# Substitutions in a minibinder against a thioesterase domain

The target is a thioesterase domain-containing protein from Epsilonproteobacteria, possibly one domain of it: MELKTHLEINPRLSGKVAELNEGYAKVVLETSEVMRADPQGLVHGGFAFGAADYAAMSAVNDPNVVLSKSESKFVAPIRVGERVVFEANIIKRNEAKQTVEVIGMIRDKQVFAGTFYTVVLEQHVLEGQRR

The starting design is a 94-residue minibinder: GVSEADVDRLVSAIRSQADLDVSDEELREFVREGLRAILARDRRGRIKELNVRIYLNPGSRIRLYLTQGDYVVKTTLGKKAKSFQVVDLIFRLS

Here is the predicted structure of the unmutated complex.
């Protein structure tokens, strides 16, 4: 299956799609020094959110997908150098709208949980927002 | 230790929620090993329940997650799902 959305995302910052199936995506985020929040080596939570969102958008896999809303829990801290695996599953489909659940793990420990509410527009969002 | 009664009850609870195209042997093996892994972390017998989440998406194999606290045991099993469904249930240990 071929990825059809977010094709210019920076994989160093948002991770790489490692697996893609109908309604499912796996994104691997290799955390690095650019993500460091403090001297102790904490990864800024925004990078976990960014990778989780990328996984959710990839699970929907439509060129016109946009994120409408999300709810996120930062379940455990992430240290620079850790490899985080995000798995996104569509849990609800209603016409143009999807609800996507994302779980982020380091090995067998959950570090992130989120719900992403998406809409597949009839055209790209920037085409619909002409100025 | 893992009781076969809990394995039976969890398998039955899962099957009551969804028509899974997976053999009893494959499902029981995962349930048994998953319960064993979860209970191995419970030296004081304080774990009383776990969450079960199952994702069925047409064209994809069944994904099953057992979660207790921050600990996740997961697998992909059975044949490709025929219909869209999400199962979420709380299982209480005996």
């Amino acid at each position: 299956m071929e990825l059809k959305t977010h094709l210019e995302i920076n994989p160093r910052l948002s991770g790489k799609v490692a697996e893609l199936n109908e309604g499912y995506a796996k994104v691997v985020l290799e955390t690095s020094e650019v993500m460091r929040a403090d001297p102790q080596g904490l990864v800024h939570g925004g990078f976990a959110f960014g990778a989780a969102d990328y996984a959710a958008m990839s699970a929907v896999n439509d060129p016109n997908v946009v994120l409408s809303k999300s709810e996120s829990k930062f379940v455990a801290p992430i240290r620079v150098g850790e490899r985080v695996v995000f798995e996104a599953n569509i849990i609800k489909r209603n016409e143009a709208k999807q609800t996507v659940e994302v779980i982020g793990m380091i090995r067998d420990k959950q570090v992130f949980a989120g719900t992403f509410y998406t809409v597949v527009l009839e055209q790209h969002v920037l085409e619909g927002q002409r100025r | 230790g893992v009781s076969e009664a809990d394995v039976d009850r969890l398998v039955s609870a899962i099957r009551s929620q969804a028509d899974l195209d997976v053999s009893d042997e494959e499902l029981r093996e995962f349930v048994r090993e998953g319960l064993r892994a979860i209970l191995a972390r419970d030296r004081r017998g304080r774990i009383k329940e776990l969450n079960v989440r199952i994702y069925l998406n047409p064209g994809s194999r069944i994904r099953l997650y057992l979660t207790q606290g921050d600990y996740v045991v997961k697998t992909t099993l059975g044949k490709k799902a025929k219909s869209f469904q999400v199962v979420d249930l709380i299982f209480r240990l005996s």

The site consists mostly of target strands. Binder Tyr55, Phe84 and Val86 gather around target Ile91, while binder Tyr65 and Val72 meet target Ile103 and Met105. Binder Arg53 and Lys74 form salt bridges with target Glu101 and Glu87. Alongside, binder Asp70 and Val72 make backbone hydrogen bonds with target Gln110 and Asp108.

All structures and binding effects here are computed, and confirming them would take experiments. Substitutions are in the binder, and each variant is compared with the parent, the best design up to that point.

## R53Q + K74E + F84D

This variant is predicted to bind much more weakly, and no reliable complex emerges. Gln53 lacks the charge that pairs with target Glu101, Glu74 would face the like-charged target Glu87, and Asp84 brings an acid toward target Ile90 and Ile91. Any of the three could be damaging.

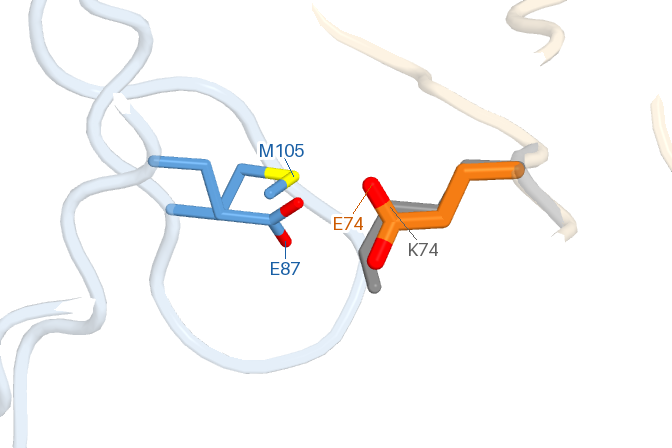
K74E, laid onto the parent's pose, near target Glu87 and Met105, with the old side chain gray, the new one orange and target residues blue. Dashes in these pictures mark polar contacts in a single prediction; the text counts only contacts that most of the models share.

## R53A + T67A + Y71K

The combination is predicted to be strongly deleterious. Its placement is uncertain, so the explanation rests on the parent's contacts. Ala53 cannot form a salt bridge to target Glu101, and Lys71 removes a ring lying against target Asp108. Thr67 only grazes target Gln110, making it a less obvious suspect.

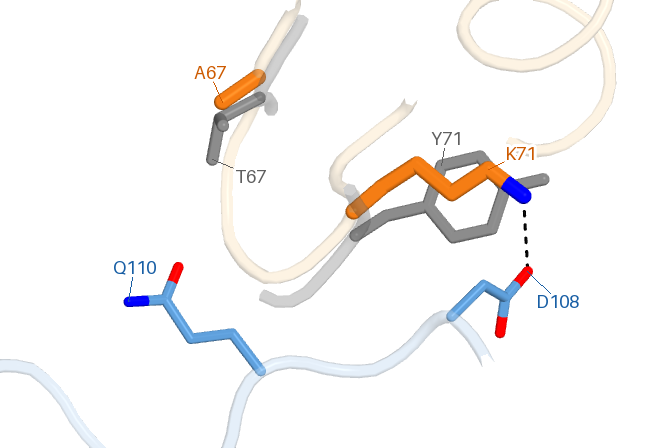
Y71K and T67A with target Asp108 and Gln110.

## Y55L + F84M + V86I

Much weaker binding is predicted, without a dependable binding geometry. All three parent residues touch target Ile91, and Tyr55 also hydrogen-bonds to target Glu101, which leucine cannot do. The replacements are hydrophobic, but reshaping three neighbors at once may spoil their joint fit.

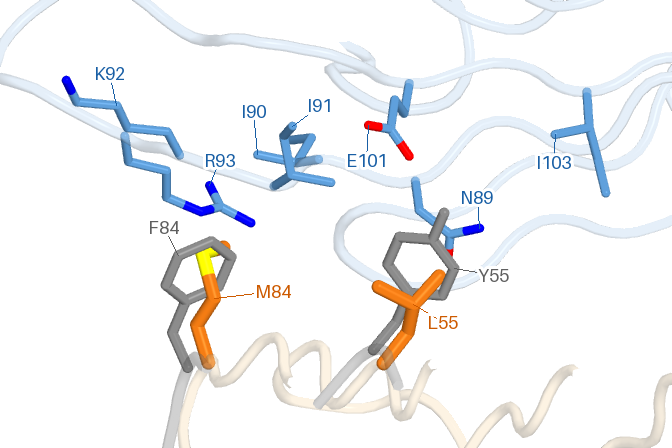
F84M and Y55L around target Asn89, Ile90, Ile91 and Glu101.

## Y65D + D70E + F84Y

These substitutions are predicted to be highly deleterious, leaving the binder's position unresolved. In the parent, Tyr65 covers target Ile103 and hydrogen-bonds to target Glu87. Aspartate offers little cover and could repel that glutamate. Glu70 could in principle keep its backbone bond, while Tyr84 adds a hydroxyl near the target's isoleucines.

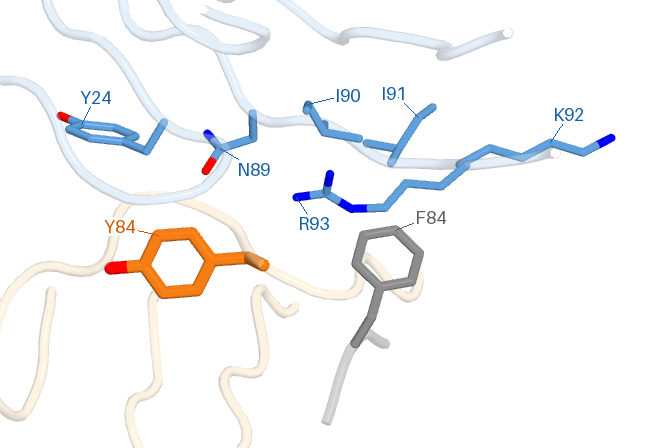
F84Y, laid onto the parent's pose, beside target Ile90, Ile91 and Lys92.

## Y55H + R63F + F84Y

The variant is predicted to bind far more weakly and has no convincing docked structure. His55 is shorter than the tyrosine that reaches target Glu101, and Phe63 replaces a flexible cation beside target Tyr24 with a rigid ring. Tyr84 recurs from the previous variant, but its own effect is not isolated.

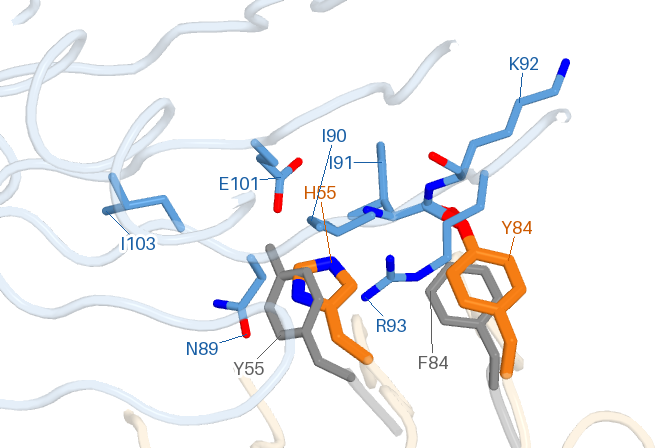
F84Y and Y55H near target Asn89, Ile91, Lys92 and Glu101.

## Y55R + K74R + F84S

This set is predicted to be deleterious, though less severely than the preceding ones. The arginines could in principle pair with target Glu101 and Glu87, but the modelled complex is too uncertain to tell. Losing both aromatic rings around target Ile91 is a plausible cost.

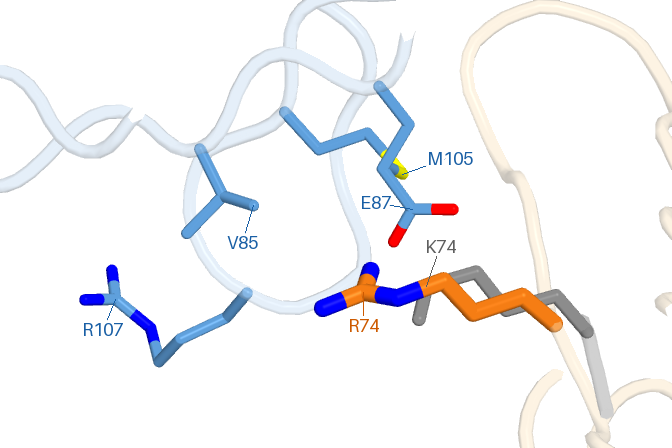
K74R with target Val85, Glu87, Met105 and Arg107.

## R53W + D70N + F84D

A large loss of binding is predicted, again with no trustworthy arrangement. Trp53 substitutes neutral bulk for the charge facing target Glu101, and Asp84 is poorly suited to the nonpolar contacts of Phe84. Asn70 looks milder, since the parent's bond to target Gln110 uses the backbone.

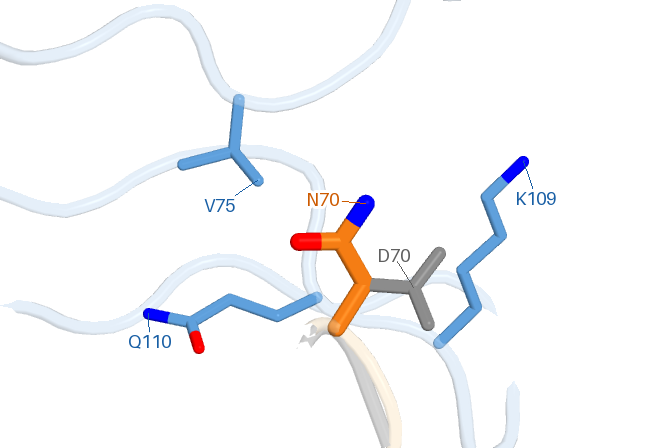
D70N beside target Val75, Lys109 and Gln110.

## R41H + Y55L + V72I

This variant is predicted to bind more tightly. Ile72 preserves the backbone bond to target Asp108 and the contact with Met105, and now also reaches target Ile103 and Gln110. Isoleucine keeps valine's strand-friendly branching while adding a carbon, which may fill this space better. His41 touches and hydrogen-bonds to target Asp108, whereas Arg41 has no stable contact.

Leu55 still meets target Asn89 but gives up Ile91 and the bond to Glu101. Elsewhere, binder Asn57, Tyr65 and Lys74 gain hydrogen bonds to the target's Ile90 backbone, Asn89 and Tyr24, respectively, and Lys74 leaves target Met105. Y55L also appears in an earlier, weaker variant, so its companions evidently matter. All three substitutions pass into the new parent.

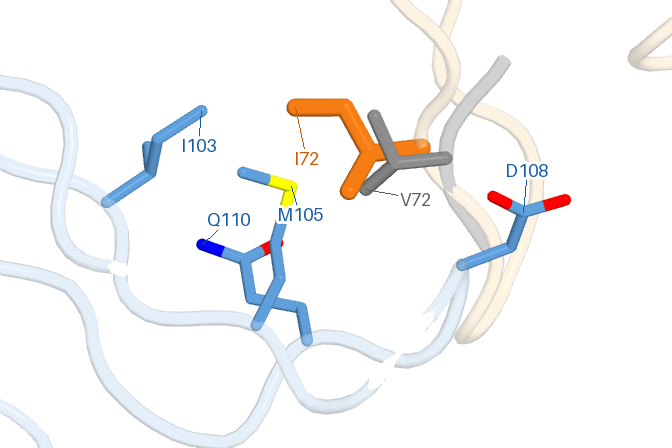
V72I among target Ile103, Met105, Asp108 and Gln110.

## L55V + I72L + K74L

These changes are predicted to be strongly deleterious, and the binder cannot be placed reliably. Leu74 can make neither the salt bridge to target Glu87 nor the hydrogen bond to target Tyr24. Val55 shortens the reach toward target Asn89, and Leu72 moves the branch point of a side chain fitted against target Met105.

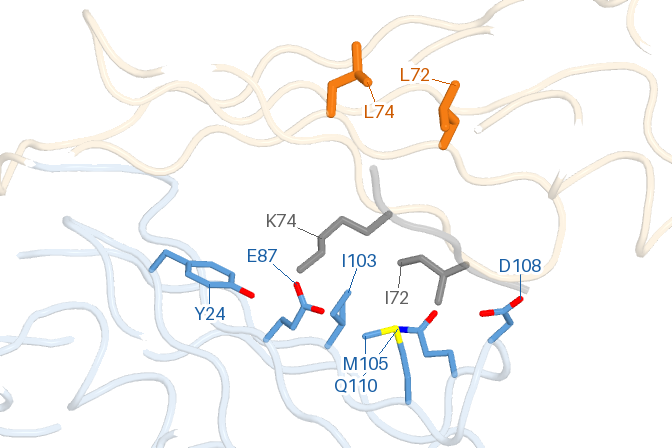
I72L and K74L, laid onto the parent's pose, near target Tyr24, Glu87, Ile103 and Met105.

## L55Y + Y71R + F84L

Together these are predicted to be beneficial. Restoring Tyr55 recovers the contact with target Ile91 and the hydrogen bond to target Glu101. Arg71 lies against target Asp108, as tyrosine does, and adds a salt bridge. Leu84 shifts the nonpolar contact from target Ile90, Ile91 and Lys92 to Ile91, Lys92 and Arg93.

Binder Asp70 also gains a salt bridge to target Lys109, while His41 loses target Asp108 and Asn57 loses its bond to target Arg93. Better charge pairing along the target loop may contribute, though no substitution can take sole credit. This becomes the parent, carrying R41H + Y71R + V72I + F84L relative to the start.

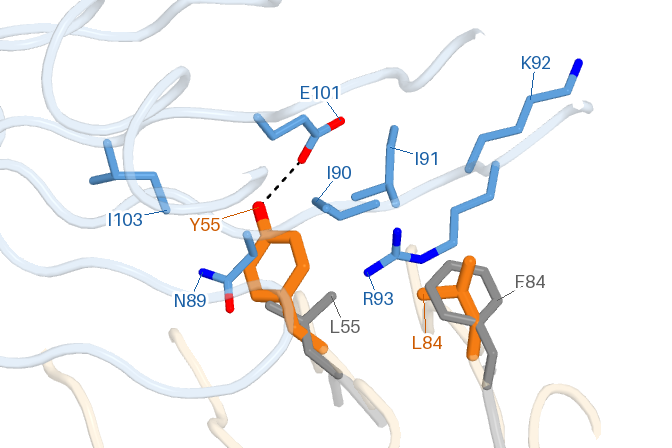
F84L and L55Y with target Asn89, Ile91, Lys92, Arg93 and Glu101.

## R63M + R71K + I72Y

Binding is predicted to be much weaker. Met63 stays against target Tyr24 but loses the parent's salt bridge to target Glu19 and hydrogen bond to Asn21. Lys71 only brushes target Asp108, so keeping the charge does not preserve the pairing here. Tyr72 retains its backbone bond and target Met105 but leaves Gln110. Binder Asp70 also loses its salt bridge, and a new one from binder Arg61 to target Glu19 evidently does not compensate.

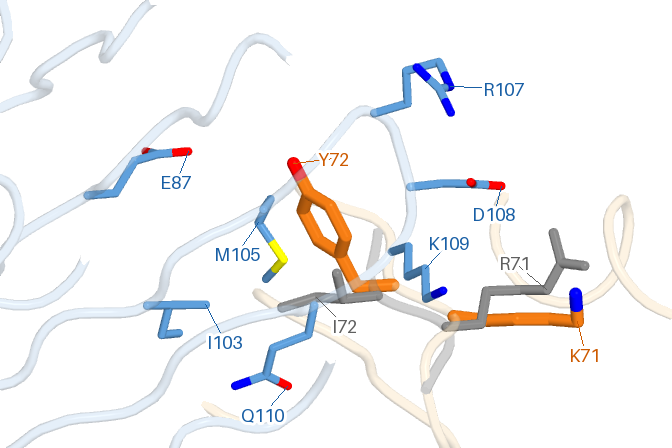
I72Y and R71K near target Met105, Asp108, Lys109 and Gln110.

## Y65W + R71H + L84R

The prediction is a strongly deleterious effect, with no well-defined complex. Trp65 lacks the hydroxyl directed at target Glu87, and His71, being short and mostly neutral, is a poor salt-bridge partner for target Asp108. Arg84 could be repelled by target Lys92 and Arg93.

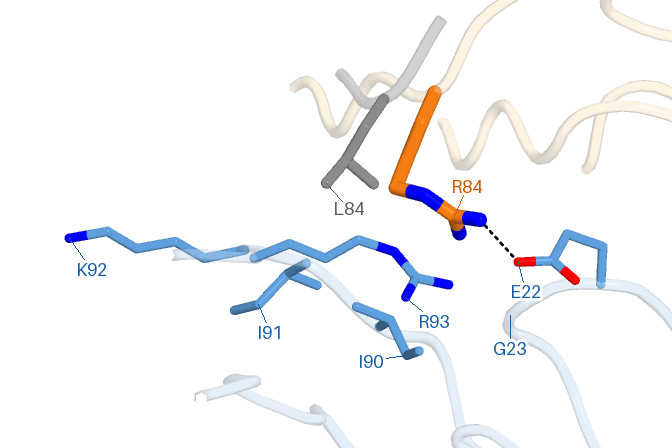
L84R beside target Ile90, Ile91, Lys92 and Arg93.

## R53M + Y65F + L84W

This variant is predicted to bind far more weakly, and its orientation is unresolved. Met53 and Phe65 roughly preserve size but remove the groups that engage target Glu101 and Glu87, possibly leaving those acids poorly partnered. Trp84 may also be too bulky beside target Ile91.

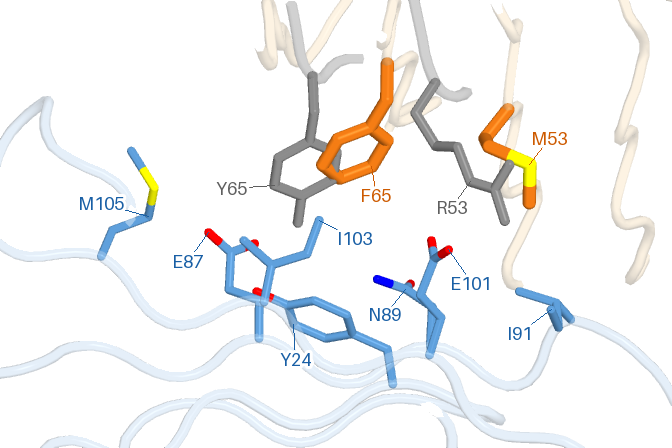
Y65F and R53M with target Glu87, Glu101 and Ile103.

## R63K + R71K + L84K

The three lysines are predicted to be highly deleterious and yield no credible docking. Lysine has less reach and fewer hydrogen-bond donors than arginine, which may matter at target Glu19, Asn21 and Asp108. Lys84 also brings positive charge toward target Lys92 and Arg93.

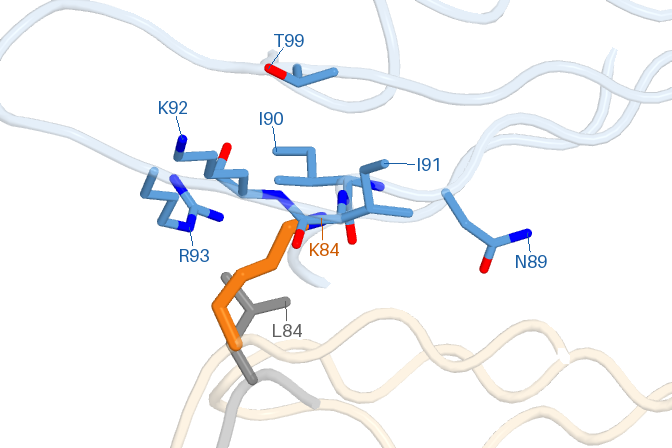
L84K, laid onto the parent's pose, near target Ile91, Lys92 and Arg93.

## Y65V + D70T + R71A

Substantially weaker binding is predicted. Val65 still touches target Ile103 but cannot hydrogen-bond to Glu87. Thr70 keeps the backbone bond to target Gln110 while losing Lys109, and Ala71 scarcely reaches target Asp108. Binder Asn57 loses its bond to target Ile90 as well. Backbone pairing and new contacts from His41 and Leu84 appear unable to offset these polar losses.

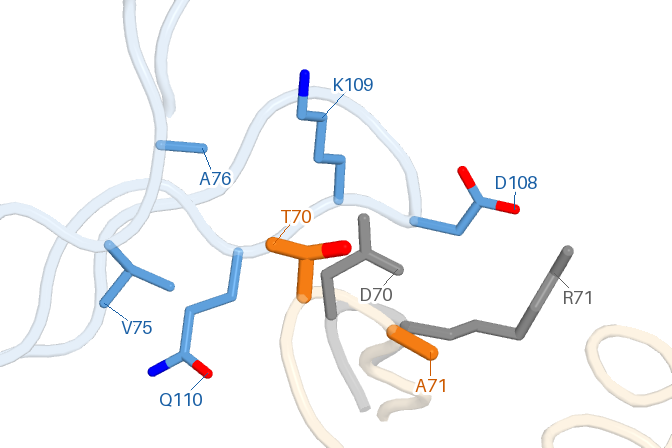
D70T and R71A with target Asp108, Lys109 and Gln110.

## D70Q + K74I + V86W

This combination is predicted to be deleterious, although less so than the previous one. Gln70 stays against target Lys109 but trades the salt bridge for a hydrogen bond to the target's Val75 backbone. Ile74 meets target Met105 instead of pairing with Glu87. Trp86 keeps target Ile91 and extends to Glu101. The added contacts seem not to repay the lost charge pairs.

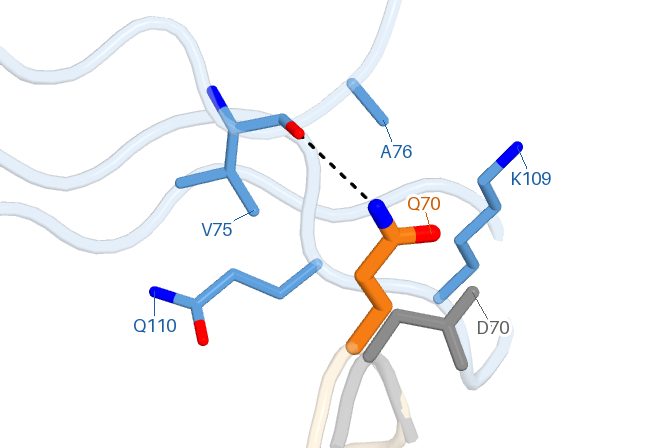
D70Q near target Val75, Lys109 and Gln110.

## H41A + I72V + L84F

The variant is predicted to bind much more weakly. Neither His41 nor Ala41 has a lasting target contact. Val72 keeps target Met105 and its backbone bond but loses Gln110. Phe84 adds target Ile90, and binder Asn57 regains its bond to target Arg93.

These modest contact changes do not explain so large a drop. Because two substitutions restore starting residues, the result fits a preference for Ile72 or Leu84, but an indirect role for His41 remains possible.

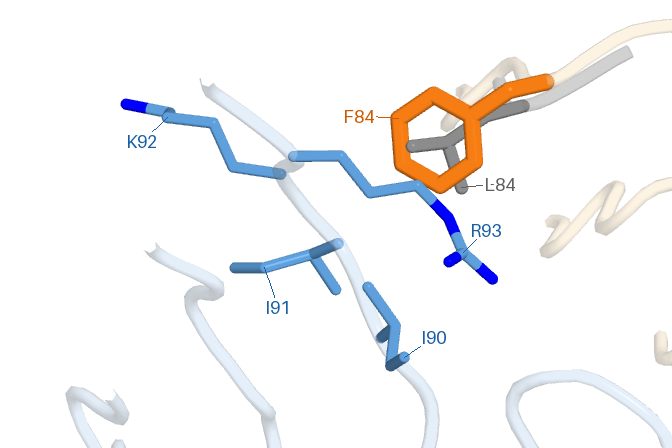
L84F against target Ile90, Ile91, Lys92 and Arg93.

## N57L + R63H + K74R

A strongly deleterious effect is predicted. Leu57 touches target Glu22 and Gly23 but loses the hydrogen bond to the target's Ile90 backbone. His63 keeps target Tyr24 while losing Glu19 and Asn21. Arg74 preserves the salt bridge to target Glu87 and adds Met105, yet approaches the like-charged target Lys26. Binder Leu84 also loses target Arg93. Missing polar bonds and repulsion may both contribute.

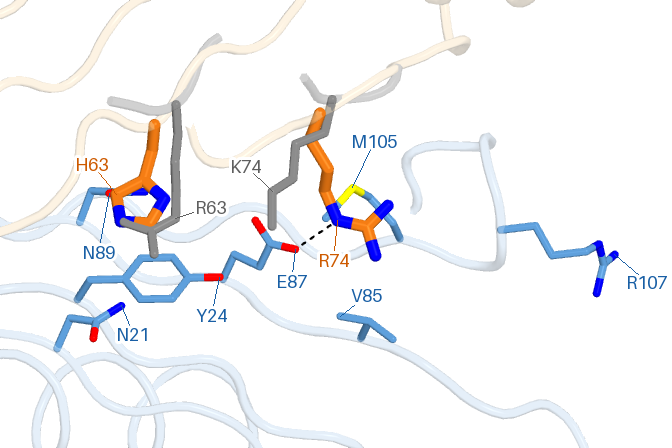
K74R and R63H with target Asn21, Tyr24, Glu87 and Met105.

## What this target wants from a binder

The best design carries R41H + Y71R + V72I + F84L. It has a confidently modelled interface and is predicted to bind much more tightly than the start.

Its sequence is: GVSEADVDRLVSAIRSQADLDVSDEELREFVREGLRAILAHDRRGRIKELNVRIYLNPGSRIRLYLTQGDRIVKTTLGKKAKSLQVVDLIFRLS

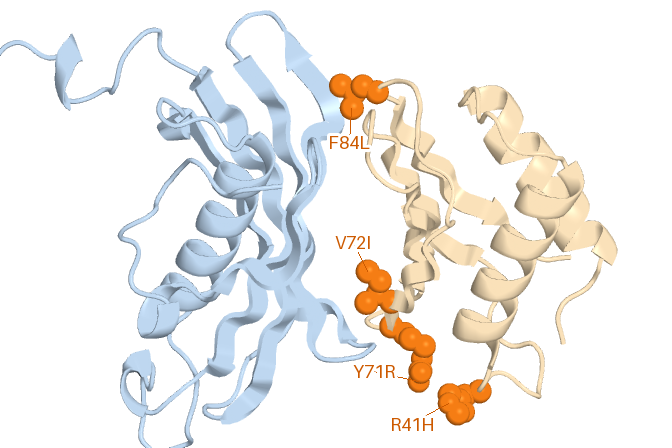
The final complex, with the target pale blue, the binder pale orange and side chains that differ from the start as orange spheres.

Every variant changes three positions, so individual preferences are inferences. The predictions favor a fitted nonpolar core: binder Tyr55, Leu84 and Val86 around target Ile91, Tyr65 over target Ile103, and β-branched Ile72 against target Met105 and Gln110. Both tyrosines also offer hydroxyls to target glutamates, although leucine at 55 is tolerated in one combination. Binder positions 70 and 72 supply backbone pairing.

Around this core, the predictions favor complementary charges: binder Arg53 with target Glu101, Arg63 with Glu19, Lys74 with Glu87, Arg71 with Asp108, and Asp70 with Lys109. Binder Asn57 and Ser60 add hydrogen bonds to the target backbone. His41 is retained without a steady contact.

The predictions argue against removing these charge pairs, placing acids opposite target Glu87, putting charged residues at binder position 84, or assuming that lysine and arginine are interchangeable. They favor close nonpolar fit that keeps the surrounding polar partners in place.